The target was a rhodanese-like domain-containing protein from Achromobacter, possibly a single domain of it: MKQISDVAVPAREAAGESGSVILDVRRRPVFEAATDQIPGSKWRDPAEAGQWLHELDPSIPTIVYCVHGHEVSQSVALTLNEAGISARYIQGGIEAWREAGLPLVNKTEGAVE

The starting binder was a nanobody of 120 residues: DVQLVESGGGLVQAGGSLGLSCAASGTVTDGAIMGWYRQAPGKQREMVATSYFLAGTGYADSAKGRFTISRDNAKNTVYLQMNSLKPEDTAVYYCNYKGVSRSGELEEYWGQGTQVTVSS

The site comprised the target's N-terminus (Met1 to Ile4), Arg27, the segment from Pro46 to Gln51, and a mostly helical stretch from His70 to Ala83. Numbering is sequential along each chain and follows no antibody scheme. Every structure and every effect on binding described here was computed, and none was measured.

## Step 1: position 102

Glutamate went in place of the binder's Arg102, a CDR3 residue with no stable target contact. The binder's predicted hold on the target was essentially unchanged. Glutamate found no lasting partner either, which probably explains why reversing the charge mattered so little. The starting design remained the running best.

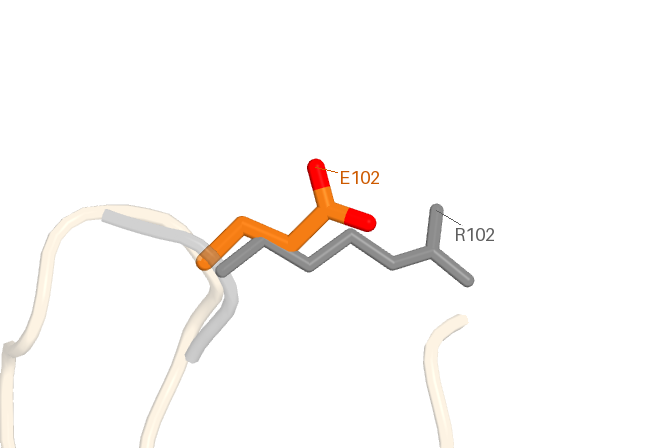
Glutamate in place of Arg102, with the old side chain gray and the new one orange; target residues, blue in these close-ups, are too distant to be drawn. In every panel, a dashed line is a polar contact in that particular model; the text counts only contacts that most of the models share.

## Step 2: positions 53 and 106

Serine went in place of Phe53 in CDR2, and isoleucine in place of Leu106 in CDR3. Phe53 had rested against the target's Pro46, Val72, Ser75 and Val76. Leu106 had lain along target Met1 to Ile4, with a backbone hydrogen bond to Lys2.

This form was predicted to perform on a par with the running best and was not kept. Ile106 preserved the backbone bond and reached target Leu78, while Ser53 only grazed Pro46. Either the aromatic ring contributed little or other changes offset its loss.

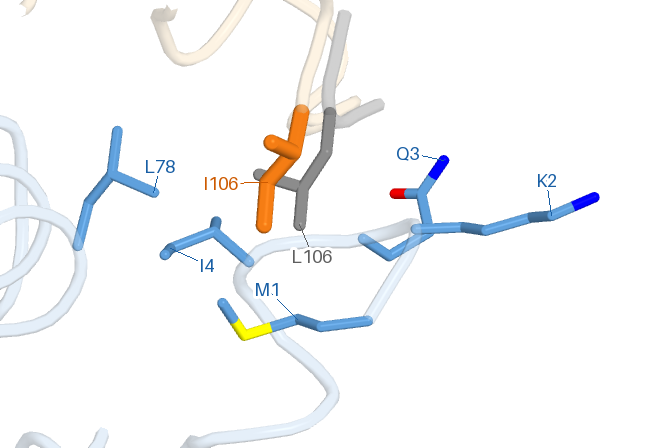
Isoleucine in place of Leu106, beside target Met1 to Ile4 and Leu78.

## Step 3: position 104

Serine went in place of Gly104, whose backbone had hydrogen-bonded to that of target Ile4. The variant's predicted affinity sank far below the running best, and it was dropped. It could not be placed reliably on the target. In this arrangement of CDR3, pairing with Ile4 may have depended on glycine's small size or flexibility.

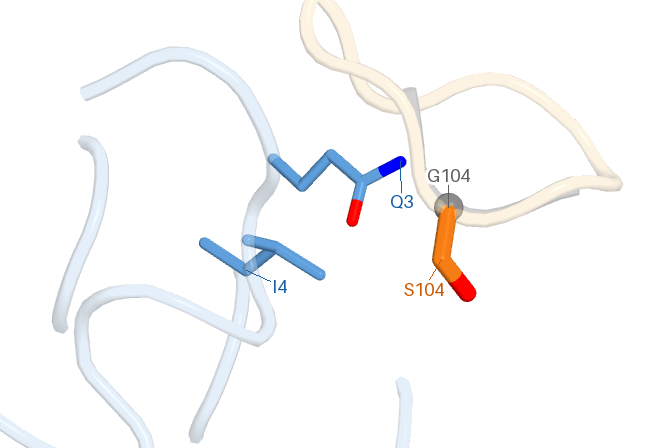
Serine in place of Gly104, near target Gln3 and Ile4.

## Step 4: positions 31, 52, 53 and 99

Leucine went in place of Gly31, phenylalanine in place of Tyr52, proline in place of Phe53, and alanine in place of Gly99. Gly31 in CDR1 had only skimmed target Glu71, Ser75 and Leu78, and Gly99 had skimmed Leu78. Tyr52 had contacted target Gly50, Leu53, Thr79 and Glu82, while Phe53 covered the patch around Pro46.

Together they rendered the binder more potent in the prediction, and this became the running best. Leu31 settled against target Arg27 and Ser75, and Phe52 against Thr79, Glu82 and Ala83. Pro53 formed a backbone hydrogen bond with target Gly50, while Ala99 still only brushed Leu78.

Elsewhere, binder Asp30 exchanged an unfavorable proximity to target Glu71 for a salt bridge with Arg27. Binder Leu54 gained a backbone bond to target Ala47, and CDR3 lost its backbone bonds to Lys2 and Ile4. The binder seemed to have reseated itself, and no single substitution could be credited.

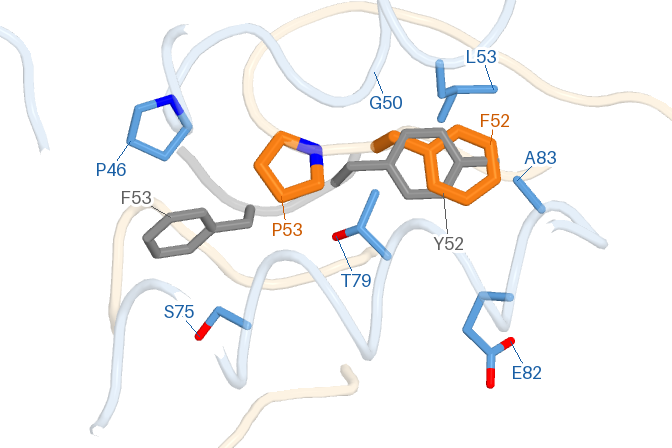
Proline in place of Phe53 and phenylalanine in place of Tyr52, with target Pro46, Gly50, Thr79, Glu82 and Ala83.

## Step 5: positions 98 and 106

Tyrosine went in place of both Lys98 and Leu106. Lys98 had formed a salt bridge with target Glu82, and Leu106 had nestled against Gln3, Ile4 and Leu78.

The pair amounted to a large predicted downgrade to binding and was discarded. No dependable bound structure emerged. Losing the positive charge opposite Glu82 could explain this, as could forcing a broad ring into leucine's space.

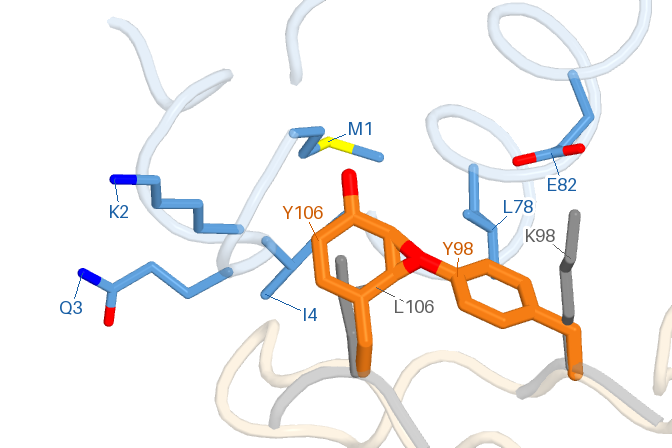
Tyrosine in place of Leu106 and Lys98, overlaid on the earlier design's pose, with target Met1 to Ile4, Leu78 and Glu82.

## Step 6: positions 30 and 52

Glutamate went in place of Asp30, the salt-bridge partner of target Arg27, and serine in place of Phe52, which had covered Thr79, Glu82 and Ala83.

These substitutions strongly disfavored binding in the model and were set aside. The binder's placement became uncertain. Glutamate preserves the charge, whereas serine removes a large hydrophobic surface, so position 52 was the likelier cause, though it was not isolated.

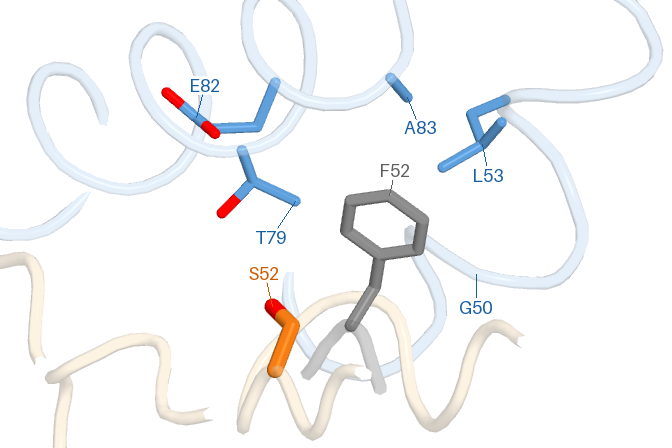
Serine in place of Phe52, facing target Thr79, Glu82 and Ala83.

## Step 7: positions 52, 53, 55 and 99

Tyrosine went in place of Phe52, phenylalanine in place of Pro53, glycine in place of Ala55, and serine in place of Ala99. Phe52 had lain on the target helix around Thr79, and Pro53 had bonded to Gly50. Ala55 had touched target Gln51, and Ala99 had grazed Leu78.

The variant's predicted hold on the target was much weaker, and the running best stood. Tyr52 shifted toward target Gly50 and Leu53, and Phe53 returned to Pro46, Ser75 and Val76. Gly55 and Ser99 made only glancing contacts. Binder Gly104 regained its bond to target Ile4, but CDR2 lost its backbone bonds to Gly50 and Ala47, which may have mattered more.

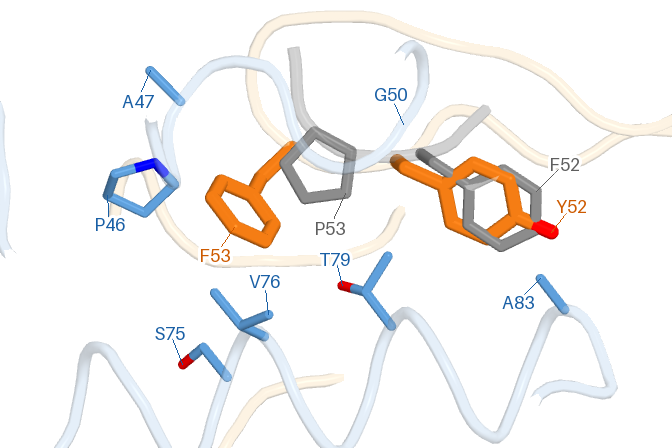
Tyrosine in place of Phe52 and phenylalanine in place of Pro53, with target Pro46, Ala47, Gly50, Ser75, Val76 and Thr79.

## Step 8: positions 33 and 56

Aspartate went in place of Ile33, which had pressed against target Leu78, Thr79 and Glu82. Histidine went in place of Gly56, which had lightly touched target Gly50 and Gln51.

This form was predicted to perform far worse than the running best and was not kept. The model found no convincing way to seat it. Aspartate would put a negative charge against nonpolar Leu78 and acidic Glu82, although histidine's bulk may also have contributed.

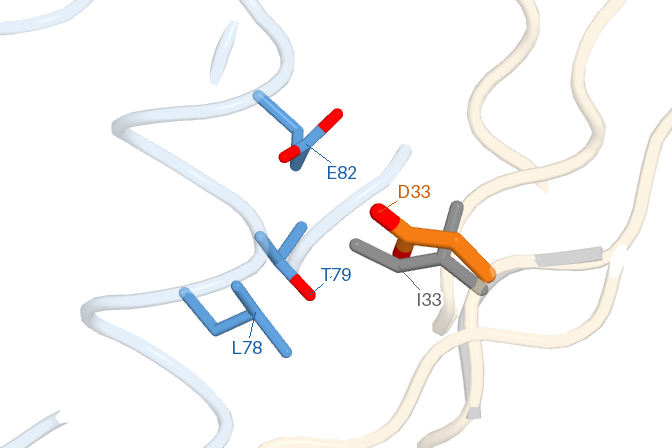
Aspartate in place of Ile33, overlaid on the earlier design's pose, with target Leu78, Thr79 and Glu82.

## Step 9: positions 52, 53, 102 and 104

Tyrosine again went in place of Phe52 and phenylalanine in place of Pro53, the residues contacting target Thr79 and Gly50 respectively. Aspartate went in place of Arg102, which now brushed target Glu71, and asparagine in place of Gly104, which brushed Ile4 and Gln74.

Predicted affinity fell far below the running best, and the variant was dropped. Asn104 leaned on target Gln74, but Asp102 brought a like charge near Glu71. As in step 7, CDR2 lost its backbone bonds to Gly50 and Ala47, which cast suspicion on the shared substitutions at 52 and 53.

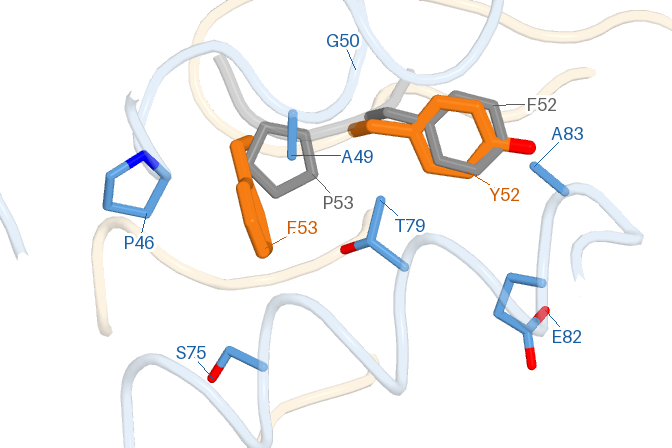
Phenylalanine in place of Pro53 and tyrosine in place of Phe52, with target Ala49, Gly50, Ser75 and Thr79.

## Step 10: positions 54 and 104

Threonine went in place of Leu54, which had both rested on target Ala47 and bonded to its backbone. Serine went in place of Gly104, still only loosely touching Ile4 and Gln74.

The pair made the binder far more potent in the prediction, giving a new running best. Thr54 kept the Ala47 contacts and hydrogen-bonded to target Gln51, while Ser104 hydrogen-bonded to Gln74. Binder Leu31 also reached target Ala47.

The same serine had fared badly in step 3. By now, however, position 104 had no backbone bond to Ile4 to lose, which may have left its hydroxyl free to help. The two substitutions' shares of the gain were not separated.

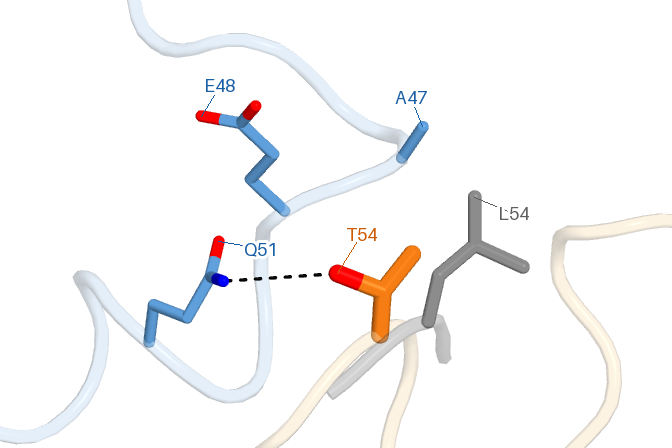
Threonine in place of Leu54, beside target Ala47, Glu48 and Gln51.

## Step 11: positions 31 and 101

Tyrosine went in place of Leu31, which had sat among target Arg27, Pro46, Ala47, Val72 and Ser75. Leucine went in place of Ser101, at the fringe of target Glu71.

The result was a large predicted downgrade, and it was not carried forward. Tyr31 hydrogen-bonded to Arg27 but lost Ala47 and Val72, and Leu101 found no stable contact. Binder Asp30 lost its salt bridge, and CDR2 lost backbone-to-backbone bonds to target Ala47 and Ala49. Tyrosine may have been too large for leucine's niche.

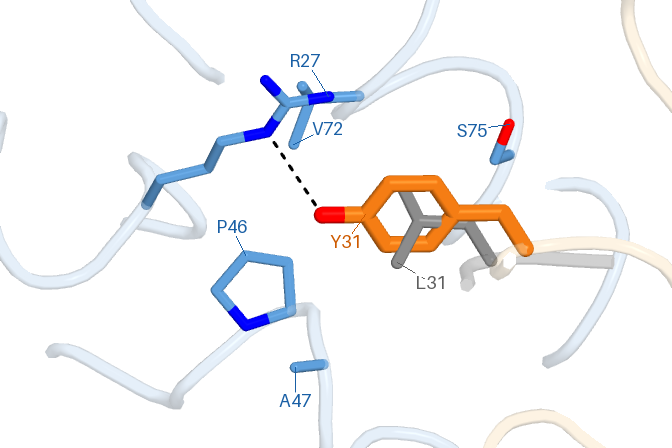
Tyrosine in place of Leu31, among target Arg27, Pro46, Ala47, Val72 and Ser75.

## Step 12: position 54

Glycine went in place of Thr54, which had contacted target Ala47 and hydrogen-bonded to Gln51. This substitution favored binding in the model and gave the next running best.

Gly54 retained only the backbone bond to Ala47, while binder Pro53 gave up a bond to target Ala49 and settled onto Thr79. Threonine's bond to Gln51 was evidently dispensable. The contacts alone did not explain the gain, though glycine may have let the loop fit more comfortably.

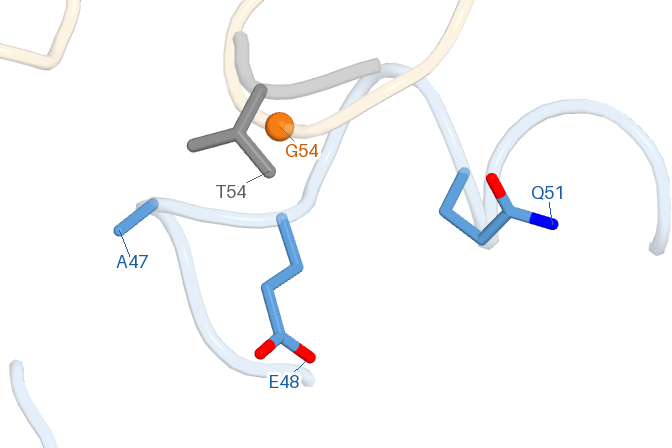
Glycine in place of Thr54, beside target Ala47, Glu48 and Gln51.

## Step 13: positions 52 and 106

Valine went in place of Phe52, which had spanned target Thr79, Glu82 and Ala83. Phenylalanine went in place of Leu106, which had touched target Met1, Gln3, Ile4 and Leu78.

The binder's predicted hold was weaker, and the variant was set aside. Val52 reached only Thr79, and Phe106 only Leu78. Both remained hydrophobic, so the loss probably came from shape, with valine too short, phenylalanine ill-suited to the target's N-terminus, or both.

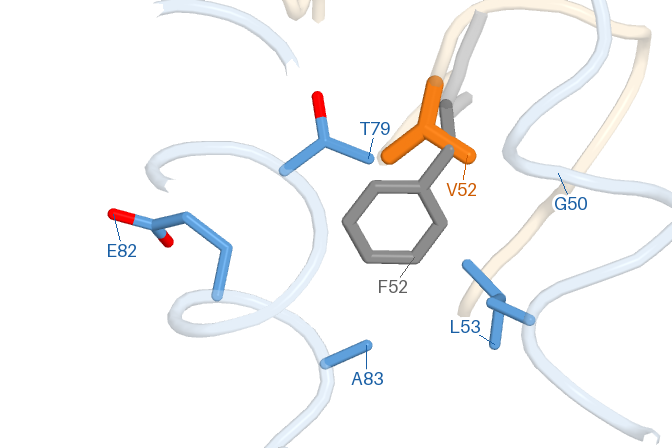
Valine in place of Phe52, facing target Thr79, Glu82 and Ala83.

## Step 14: position 55

Glycine went in place of Ala55, now in only slight contact with target Gln51. This form was predicted to perform about as well as the running best, and alanine stayed. Gly55 also just grazed Gln51, and the backbone of binder Gly54 gained a hydrogen bond to it without evident benefit. The methyl group seemed to matter little.

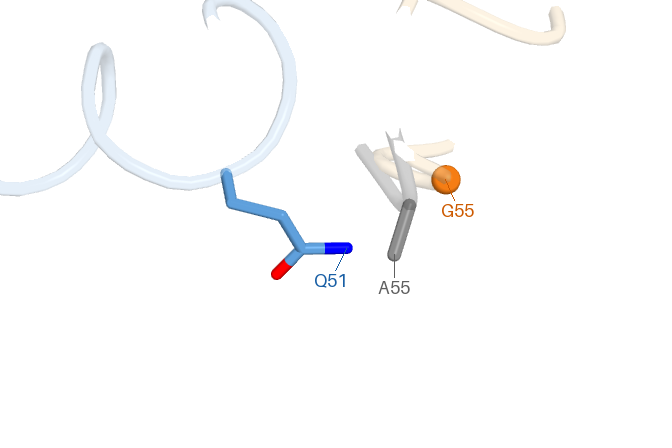
Glycine in place of Ala55, near target Gln51.

## Step 15: position 99

Serine went in place of Ala99, at the edge of target Leu78. Predicted affinity stayed about level with the running best, which was retained. Serine made the same faint contact, so either small residue appeared to fit.

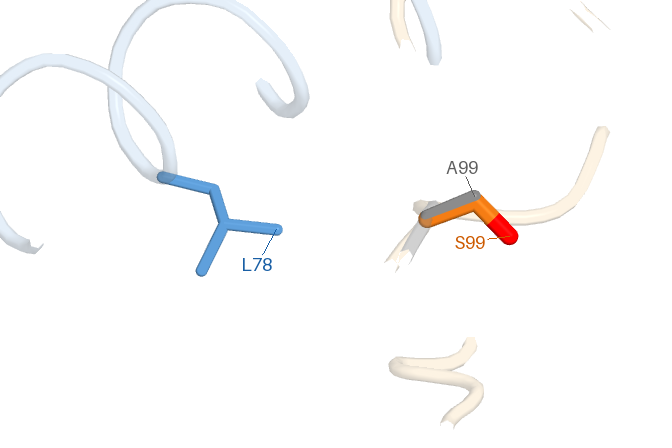
Serine in place of Ala99, near target Leu78.

## Step 16: positions 53 and 54

Phenylalanine went in place of Pro53, which had bonded to target Gly50 and rested on Thr79. Alanine went in place of Gly54, the backbone partner of target Ala47.

The pair left the binder far less potent in the prediction and was discarded. Phe53 touched target Ala49 and Thr79, but both backbone bonds disappeared, and binder Leu31 lost Arg27 and Ala47. The disturbance in CDR2 had apparently spread to CDR1.

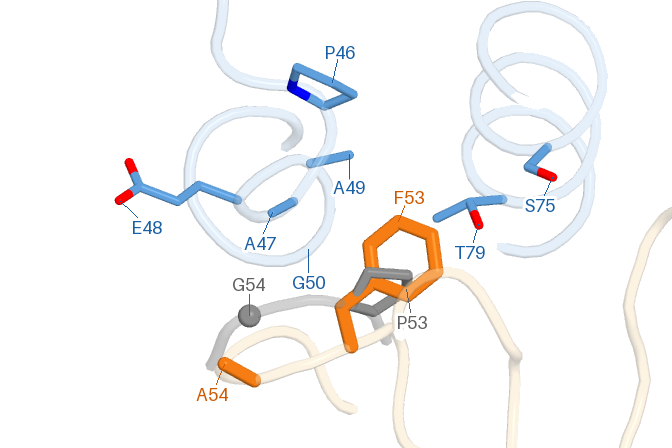
Phenylalanine in place of Pro53 and alanine in place of Gly54, with target Pro46 to Gly50, Ser75 and Thr79.

## Step 17: position 53

Phenylalanine alone went in place of Pro53, the partner of target Gly50 and Thr79. It was a large predicted downgrade to binding, and proline stayed.

Phe53 kept the Gly50 bond and spread across target Pro46, Ala47, Ala49, Ser75, Val76 and Thr79. Binder Leu31, however, lost Arg27, Pro46 and Ala47. The ring probably competed with leucine for space, and proline's restraint on the loop was gone too. Since phenylalanine was this costly on its own, step 16 said little about Ala54.

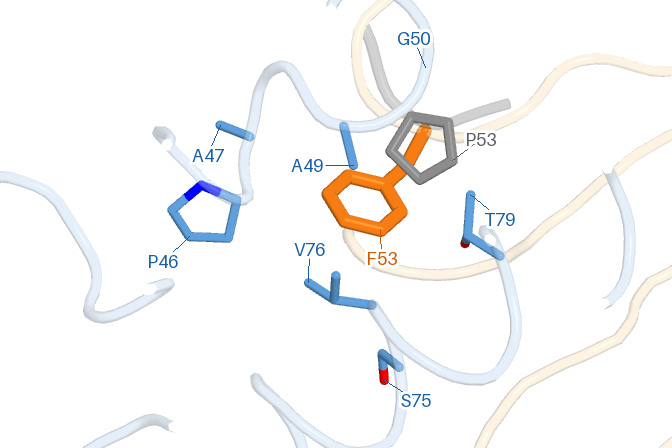
Phenylalanine in place of Pro53, with target Pro46, Ala47, Ala49, Gly50, Ser75, Val76 and Thr79.

## What the target wants

The best design overall came from step 12. It carried Leu31, Phe52, Pro53, Gly54, Ala99 and Ser104, had a confidently modelled interface, and was predicted to bind far better than the start.

Its sequence was: DVQLVESGGGLVQAGGSLGLSCAASGTVTDLAIMGWYRQAPGKQREMVATSFPGAGTGYADSAKGRFTISRDNAKNTVYLQMNSLKPEDTAVYYCNYKAVSRSSELEEYWGQGTQVTVSS

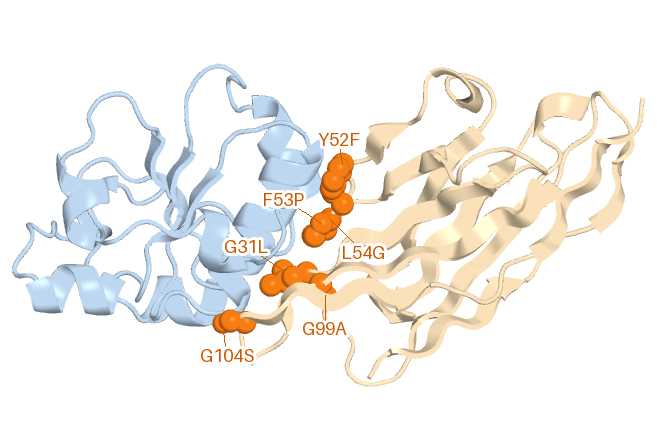
The whole final complex, with the target pale blue, the binder pale orange, and side chains that differ from the start as orange spheres.

The predictions favored well-fitted hydrophobic side chains on the binder: Leu31 between target Pro46 and Val72, Ile33 and Phe52 on the helix around Thr79, and Val100 and Leu106 against Ile4 and Leu78. In CDR2 they favored compact Pro53 and Gly54, bonding through their backbones to target Gly50 and Ala47. The favored design also paired binder Asp30 with target Arg27 and Lys98 with Glu82, and offered Ser104's hydroxyl to Gln74 once CDR3 had reseated. Positions 55 and 99 tolerated the small alternatives tried.

The clearest thing to avoid was phenylalanine at 53 once the rest of this interface was in place. With less certainty, since they came in combinations, the predictions also argued against aromatic rings at 31, 98 or 106, small side chains at 52, and acidic residues facing target Glu71 or Glu82.